# Design review: a nanobody against a Peptidase C39 domain-containing protein

The site considered here poses a mixed chemical problem. A nonpolar patch of leucine, isoleucine, phenylalanine and proline lies beside a loop rich in charged and polar groups, so a binder has to bury greasy side chains in one place and satisfy charge and hydrogen bonding a short distance away. The target is a Peptidase C39 domain-containing protein from the Microgenomates group, and the sequence shown may be only one domain of it. The binder is a nanobody, which meets its target mainly through three loops, CDR1, CDR2 and CDR3. Structures and binding outcomes alike were computed, not measured, so every effect on binding below is a prediction.

Target sequence: MRRVRQITIYHCGPAVLEMLASFYHVTLYQDQLVKTGKAASKLHTHGMTIDDLALAASKTLPSNLQFWYKHNSTARELAEIVNVHQHPVGVEWQGVFEEEEDEDSGHYSIVTQISLENNLIIMADPYRRYAGKDRSFPLNFFEERWWDVNEVINPQTKKKQALKDFHSFFLIVDKQFSFPERLSMTRGY

Starting nanobody: QVQLQESGGGLVQPGGSLRLSCAASGSLSNSLLVGWYRQVPGKERELVATIDKGGLKTFADSARGRFTISRGNAKNTVYLQMNNLKPEDTAVYYCWSVTLETPLEFTWGQGTQVTVSS

Backbone model:
């Protein structure tokens, strides 16, 4: 998997998709992903949601690749995909951008290694100063930050609502790959 | 494999301070994460503080605002500055590191006792 830098502070989601696709030697472009995810008008205020990323992936990936996601997961489930299936996984979390920062911000990164036994998580982070240098955290530190709250428009009421993403992960896999049914993965588009 | 040796533990009164040192037998520059755990007898080891390769620090809630972690100039030493110590900080303190290998390599020191008592 190639490590890439997000092109702006708003492109962490597109950068994660670019990296995930590169695991299959597929090249995606971050600005194109914003357009195909229909997020251009809200990018600077709301960024891209997992649904926006799924939409962008559905329109840009080769026909043999598929975006999948799960909400309300566990670190054990994440570790199964990363360790047993040896696959990088995107996560939505409260990122850490500066030393000892108190204010958190919704962010996307890729989990490349995880150990429950040793309380360790290793991530490819597309944020400019960390791009190309994988980051390490205590797993329990990550788990406390493994959420985000997004403002979205309810498609039925057309009103703003808060959407909390909790313990969310996503990945791109070959369509011939089968997840164990007990993981209850959701296919994106 | 790098070996880790803690020092600086001892007996201190509540509200006092201690500085723990962790000396490595080699460079810690290749370590992904270095930090401190502590263990009270009969309990599991718990995280206190970590510092990553880039200098980013993390703290357990019990340590936040009272403890700080730093690297020494030679990059083979890590310090834990503990201020405003409380009786509940009484534990054996372990230095810990992880290096990116296949599989990951984890190293523990032998521990240093900290006792906070009047």
């Amino acid at each position: 998997m190639r490590r890439v830098r997000q092109i702006t502070i708003y492109h962490c989601g597109p950068a994660v998709l670019e990296m995930l696709a590169s695991f299959y030697h597929v090249t995606l472009y971050q600005d194109q992903l914003v357009k195909t995810g229909k997020a251009a008008s809200k990018l600077h205020t709301h960024g891209m949601t997992i649904d926006d990323l799924a939409l962008a992936a559905s329109k840009t990936l080769p026909s043999n690749l598929q975006f999948w996601y799960k909400h309300n997961s566990t670190a054990r489930e994440l570790a199964e995909i990363v360790n047993v299936h040896q696959h990088p996984v995107g996560v939505e979390w409260q990122g850490v951008f500066e030393e000892e920062e108190d204010e958190d911000s919704g962010h996307y990164s890729i989990v490349t290694q995880i150990s429950l036994e040793n309380n360790l998580i290793i991530m490819a982070d597309p944020y400019r100063r960390y791009a190309g240098k994988d980051r390490s955290f205590p797993l329990n530190f990550f788990e406390e930050r493994w959420w985000d709250v997004n403002e979205v428009i309810n498609p039925q009421t057309k009103k703003k609502q808060a959407l909390k993403d909790f313990h969310s992960f996503f990945l791109i896999v070959d369509k011939q790959f089968s997840f164990p049914e007990r993981l209850s993965m959701t296919r994106g588009y | 494999q790098v070996q880790l040796q803690e020092s600086g533990g001892g007996l201190v009164q509540p509200g006092g301070s201690l500085r723990l040192s962790c000396a490595a037998s080699g460079s810690l520059s290749n370590s992904l994460l270095v930090g401190w755990y502590r263990q009270v007898p009969g309990k599991e080891r718990e995280l206190v503080a970590t510092i990553d390769k880039g200098g980013l620090k993390t703290f357990a809630d019990s340590a936040r605002g009272r403890f700080t972690i730093s690297r020494g100039n030679a990059k083979n030493t890590v310090y834990l500055q503990m201020n405003n110590l409380k009786p509940e900080d009484t534990a054996v303190y372990y230095c810990w590191s992880v290096t990116l290998e296949t599989p990951l390599e984890f190293t523990w020191g032998q521990g240093t006792q900290v006792t906070v008592s009047s």

Residues are numbered sequentially along each chain as shown, not by an antibody scheme. On the target, the nonpolar patch comprises L120 and I122 on one strand, F137 and P138 on another, and F141 on a helix. The neighboring loop carries R129, Y130, K133 and D134. The starting nanobody had no reliable modeled placement on this surface, and it served as the first current lead.

1. Variant T58I changed one residue in the binder's CDR2, and its predicted target affinity was far higher than that of the current lead. With no trustworthy placement for the starting design, the old contacts of T58 cannot be described. In the variant, I58 lay against target residues F137, P138 and F141. A likely reason is that isoleucine offers this nonpolar patch a larger greasy surface than threonine, without a hydroxyl to bury. T58I became the current lead.

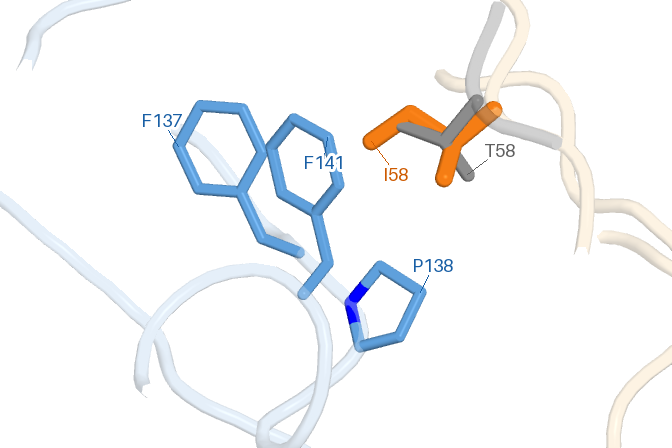
Close-up of T58I, with the old side chain in gray, the new one in orange and target residues F137, P138 and F141 in blue. Only one of the repeated predictions is pictured each time, with dashes for its possible hydrogen bonds; the discussion ignores those that don't recur across predictions.

2. Where T50S was made, also in CDR2, the binder's predicted affinity slipped. T50 had only grazed the target's P138, and S50 did no more. The visible change was at the neighboring binder residue I58, which lost its contact with P138. Serine is threonine without a methyl group, so the smaller side chain may have supported the loop around I58 less well. The current lead stayed as it was.

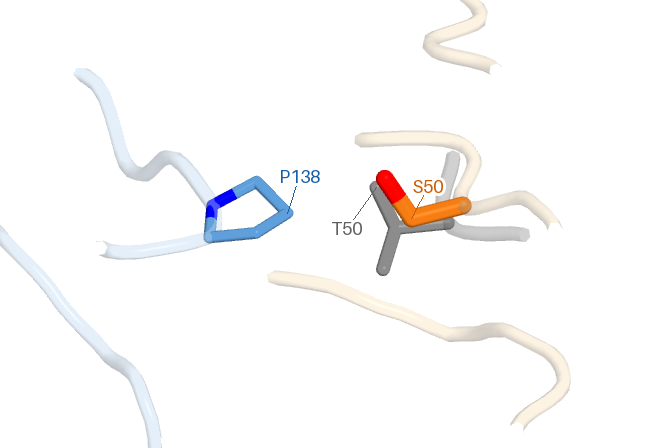
Close-up of T50S near target residue P138.

3. The combination L32I, L33F and I58F, spanning CDR1 and CDR2, was strongly unfavorable for predicted binding. In the current lead, L33 rested on S136 and F137, I58 covered F137, P138 and F141, and L32 made slight contact with I122 and S136. The variant gave no dependable placement, so its new contacts cannot be read. All three replacements were themselves nonpolar, so greasiness alone was evidently not enough; shape may have mattered, though the substitutions cannot be separated. The lead was kept.

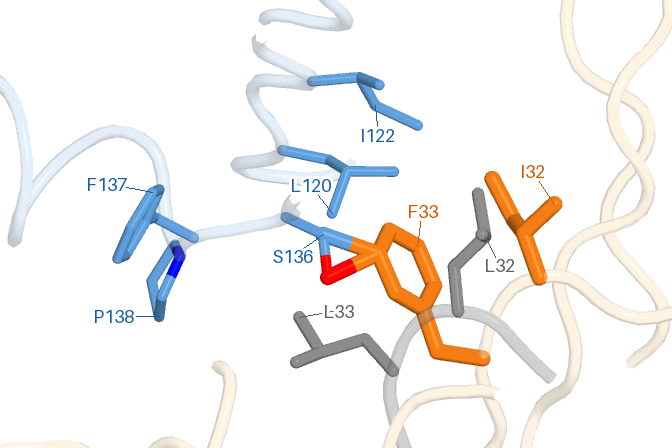
Close-up of L32I and L33F, with target residues L120, I122, S136, F137 and P138.

4. Predicted binding to the target under L104N was badly impaired. L104, in CDR3, had nestled against Q113 and I122 on the target's strands. With asparagine there, the model no longer settled on a reliable placement. The probable reason is polarity: an amide is a poor replacement for a leucine side chain beside I122. The variant was set aside.

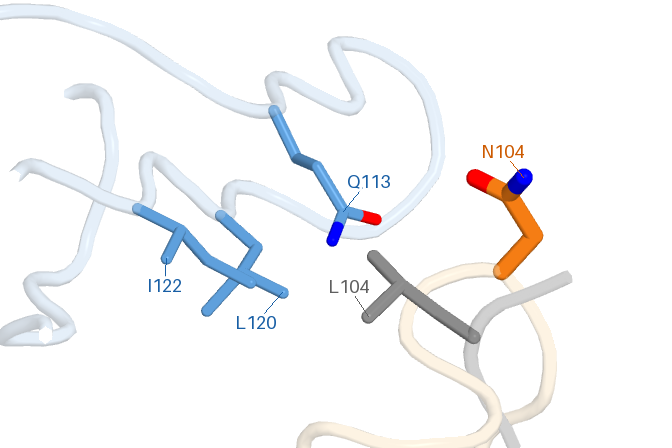
Close-up of L104N, laid onto the earlier design's pose, with target residues Q113, L120 and I122.

5. Variant V98F, another CDR3 substitution, had a predicted target affinity far lower than the current lead's. V98 had sat against the target's L120, a contact between two nonpolar side chains. Phenylalanine is also nonpolar but much larger, and the variant had no trustworthy placement. Its bulk may have been too much for the space valine filled, although the missing pose leaves that unconfirmed. The lead did not change.

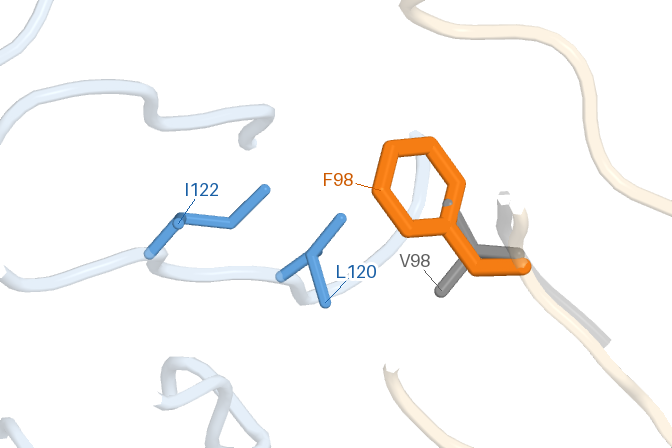
Close-up of V98F, with target residues L120 and I122.

6. Where G54F was made, in CDR2, the binder's predicted affinity climbed. G54 had made no lasting contact with the target. F54 covered Y130 and K133, and its backbone formed a hydrogen bond to R129. Elsewhere, the backbone of L32 gained a hydrogen bond to S136, and the side chain of K53 gained one to the backbone of D134. The inferred benefit is that a broad aromatic ring gave the binder a surface to set against Y130, where glycine had no side chain to offer. G54F joined T58I in the current lead.

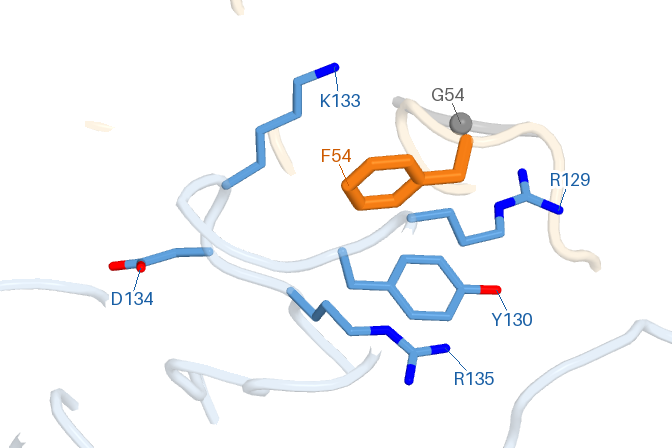
Close-up of G54F, with target residues R129, Y130, K133, D134 and R135.

7. The substitution I58N was unfavorable for predicted binding. In the current lead, I58 touched F137 and F141; N58 kept only F141. F54 picked up a contact with R135, but this did not offset the loss in the prediction. The likely cause is that asparagine's polar amide is poorly matched to a surface made of phenylalanine and proline. The lead was retained.

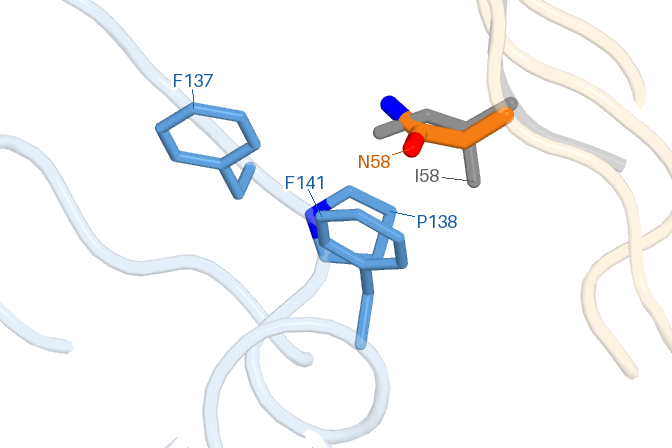
Close-up of I58N, with target residues F137, P138 and F141.

8. Predicted binding under the combination I58S, V98W and F106H was severely impaired. The current lead had I58 on F137 and F141, V98 on L120, and F106 on N118 and L120. No dependable placement remained for the variant. Two of the changes put polar groups where nonpolar ones had been, and the third put a very large ring where valine had been. Any of these could plausibly have hurt, but the combination does not show which did. The lead was unchanged.

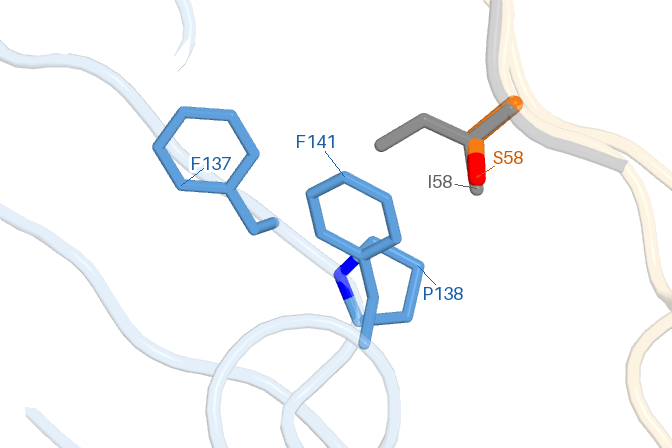
Close-up of I58S, laid onto the earlier design's pose, with target residues F137, P138 and F141.

9. Variant L32M, G55S and F106H, with one substitution in each CDR, had a lower predicted target affinity than the current lead. M32 kept the backbone hydrogen bond to S136 and added contact with I122 and S136. S55, like G55, only brushed E99. H106 gained a hydrogen bond to N118 but gave up the contact F106 had made with L120. That lost nonpolar contact is a possible reason for the decline, though the three changes were never separated. The lead stayed in place.

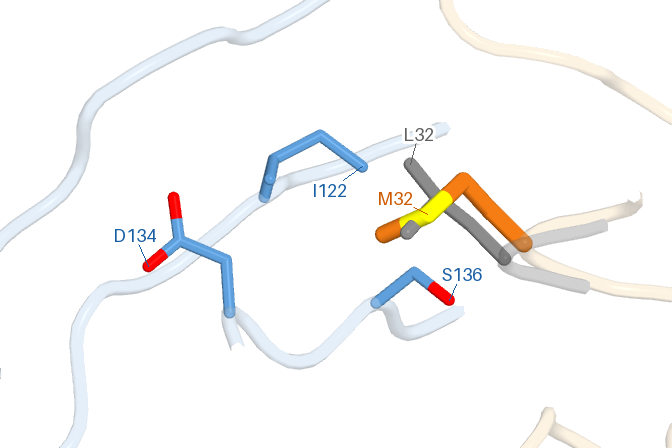
Close-up of L32M, with target residues I122, D134 and S136.

10. Where F54R was made, the binder's predicted affinity slipped. R54 still lay over Y130 and K133, but it brought its positive charge close to the like charge of K133, and the backbone hydrogen bond to R129 was gone. Two other hydrogen bonds also disappeared: from the L32 backbone to S136 and from the K53 side chain to the D134 backbone. Charge repulsion is the simplest inferred reason. The lead kept F54.

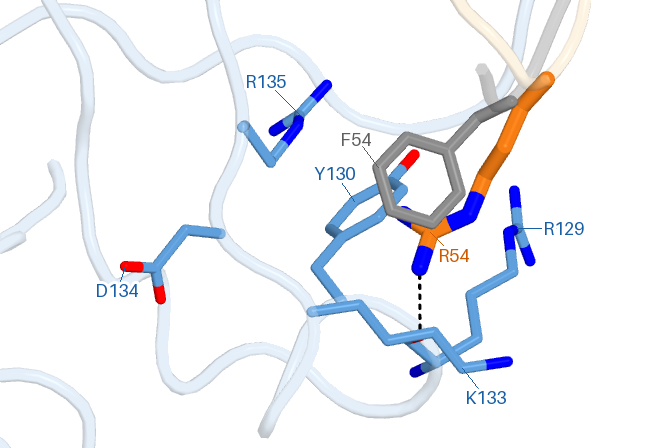
Close-up of F54R, with target residues R129, Y130, K133, D134 and R135.

11. The substitution F54L was unfavorable for predicted binding. L54 held on to Y130 but lost K133 and the backbone hydrogen bond to R129. The hydrogen bonds made by L32 and K53 vanished here too. Leucine is nonpolar but smaller than phenylalanine and not aromatic, so it probably covered this part of the loop less fully. The lead again kept F54.

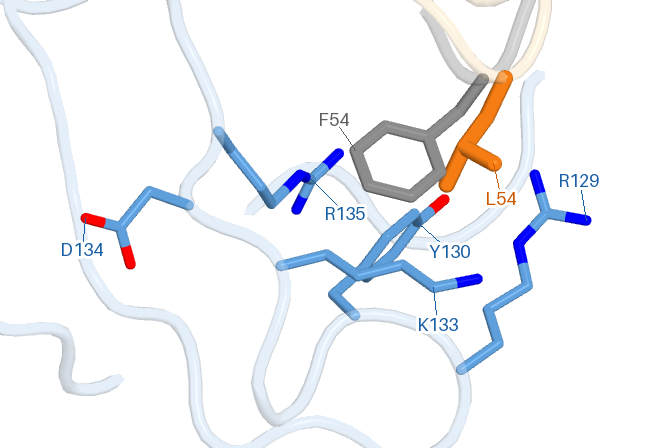
Close-up of F54L, with target residues R129, Y130, K133, D134 and R135.

12. Predicted binding was improved under the combination L100R, E101R and P103R, all in CDR3. L100 had made only light contact with Q113. R100 formed a hydrogen bond to Q113, lay against I122 and made a salt bridge with D134. Neither R101 nor R103 held a steady contact, as was true of the residues they replaced. Meanwhile, the L32 backbone lost its hydrogen bond to S136, and the binder's D61 came near E144, a pairing of like charges. The opposite charges of R100 and D134 offer a plausible reason for the gain, but the substitutions were not tested singly. All three entered the current lead.

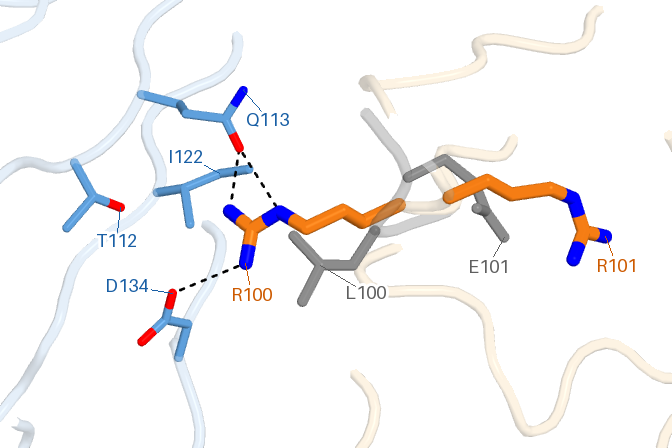
Close-up of L100R and E101R, with target residues T112, Q113, I122 and D134.

13. Variant D52V, in CDR2, had a predicted target affinity far lower than the current lead's. D52 had only skimmed S136; V52 touched S136 and P138 just as lightly. The larger changes lay elsewhere: I58 lost F137, V98 lost L120, and R100 lost its salt bridge with D134. Exchanging a charged side chain for a nonpolar one may have disturbed the binder's own loops, but the contacts do not show how. The lead was unchanged.

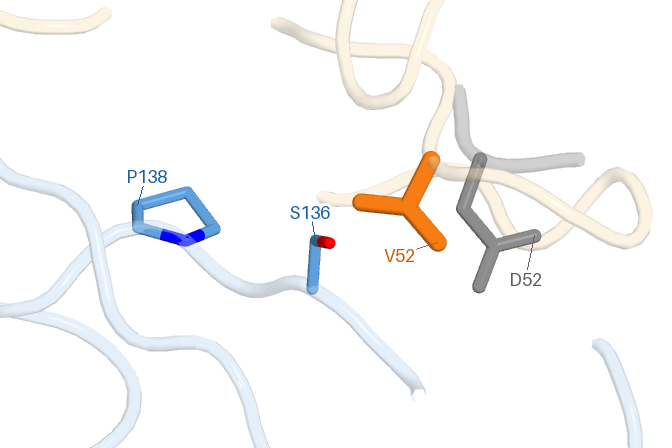
Close-up of D52V, with target residues S136 and P138.

14. Where K53Q was made, the binder's predicted affinity was preserved. The side chain of Q53 kept the hydrogen bond to the D134 backbone that K53 had made, and D61 no longer sat near E144. Glutamine can hydrogen bond without carrying a charge, which suggests that the bond mattered more here than lysine's positive charge. With no clear gain, K53 stayed in the lead.

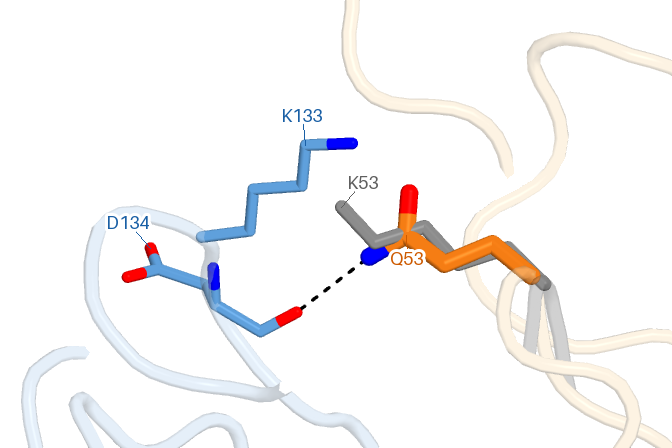
Close-up of K53Q, with target residues K133 and D134.

15. The substitution S29D, in CDR1, was neutral for predicted binding. Neither S29 nor D29 held a steady contact with the target, so the added negative charge probably had little to act on. The lead was not replaced.

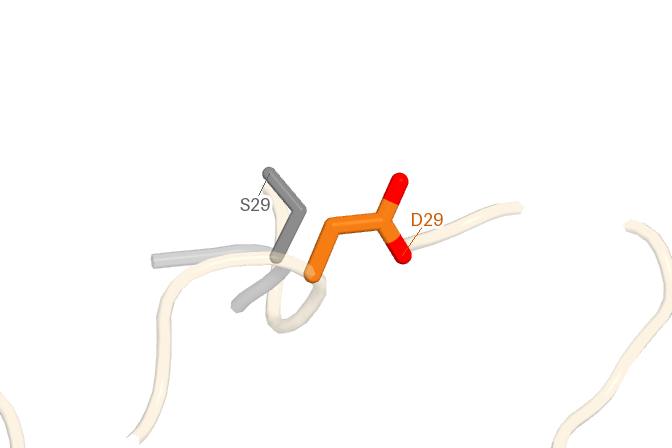
Close-up of S29D, where no target residue is close enough to be drawn.

The best design overall was the variant from paragraph 12, which carries T58I, G54F, L100R, E101R and P103R. Its predicted binding was far better than that of the starting nanobody, and its modeled interface was a confident one.

Final nanobody: QVQLQESGGGLVQPGGSLRLSCAASGSLSNSLLVGWYRQVPGKERELVATIDKFGLKIFADSARGRFTISRGNAKNTVYLQMNNLKPEDTAVYYCWSVTRRTRLEFTWGQGTQVTVSS

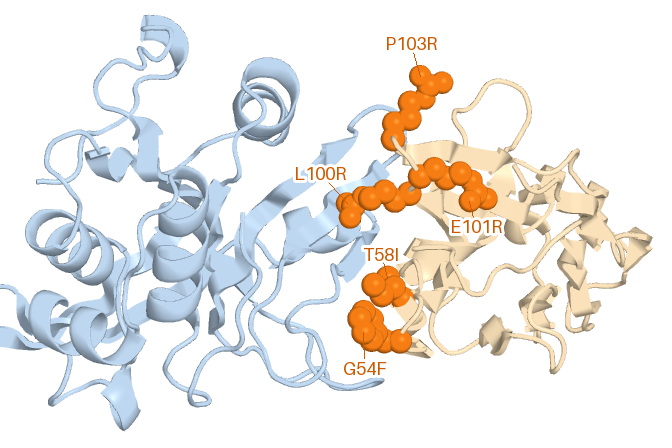
The whole final complex, with the target in pale blue, the binder in pale orange and the side chains that differ from the start as orange spheres.

The predictions favor a binder that answers each part of this surface in kind. Against F137, P138 and F141, position 58 wants a compact nonpolar side chain: isoleucine served well, asparagine did worse, and serine and phenylalanine appeared only in combinations that failed. L33 lies on the same patch, and its replacement was tried only in company. Around L120 and I122, the predictions favor keeping V98 and L104, avoiding phenylalanine at 98 and asparagine at 104. F106 also belongs to this group, though the case against histidine there rests on combined changes.

Over the loop at Y130 and K133, position 54 wants a phenylalanine; leucine covered less, and arginine set like charges together. Near D134, position 53 needs a side chain able to hydrogen bond, whether lysine or glutamine. An arginine at 100 looks well suited to D134, Q113 and I122, but its share of the gain remains unproven. Positions with little direct contact still deserve care, since changes at T50 and D52 both weakened predicted binding. The proximity of D61 to E144 is an unresolved blemish in the final design.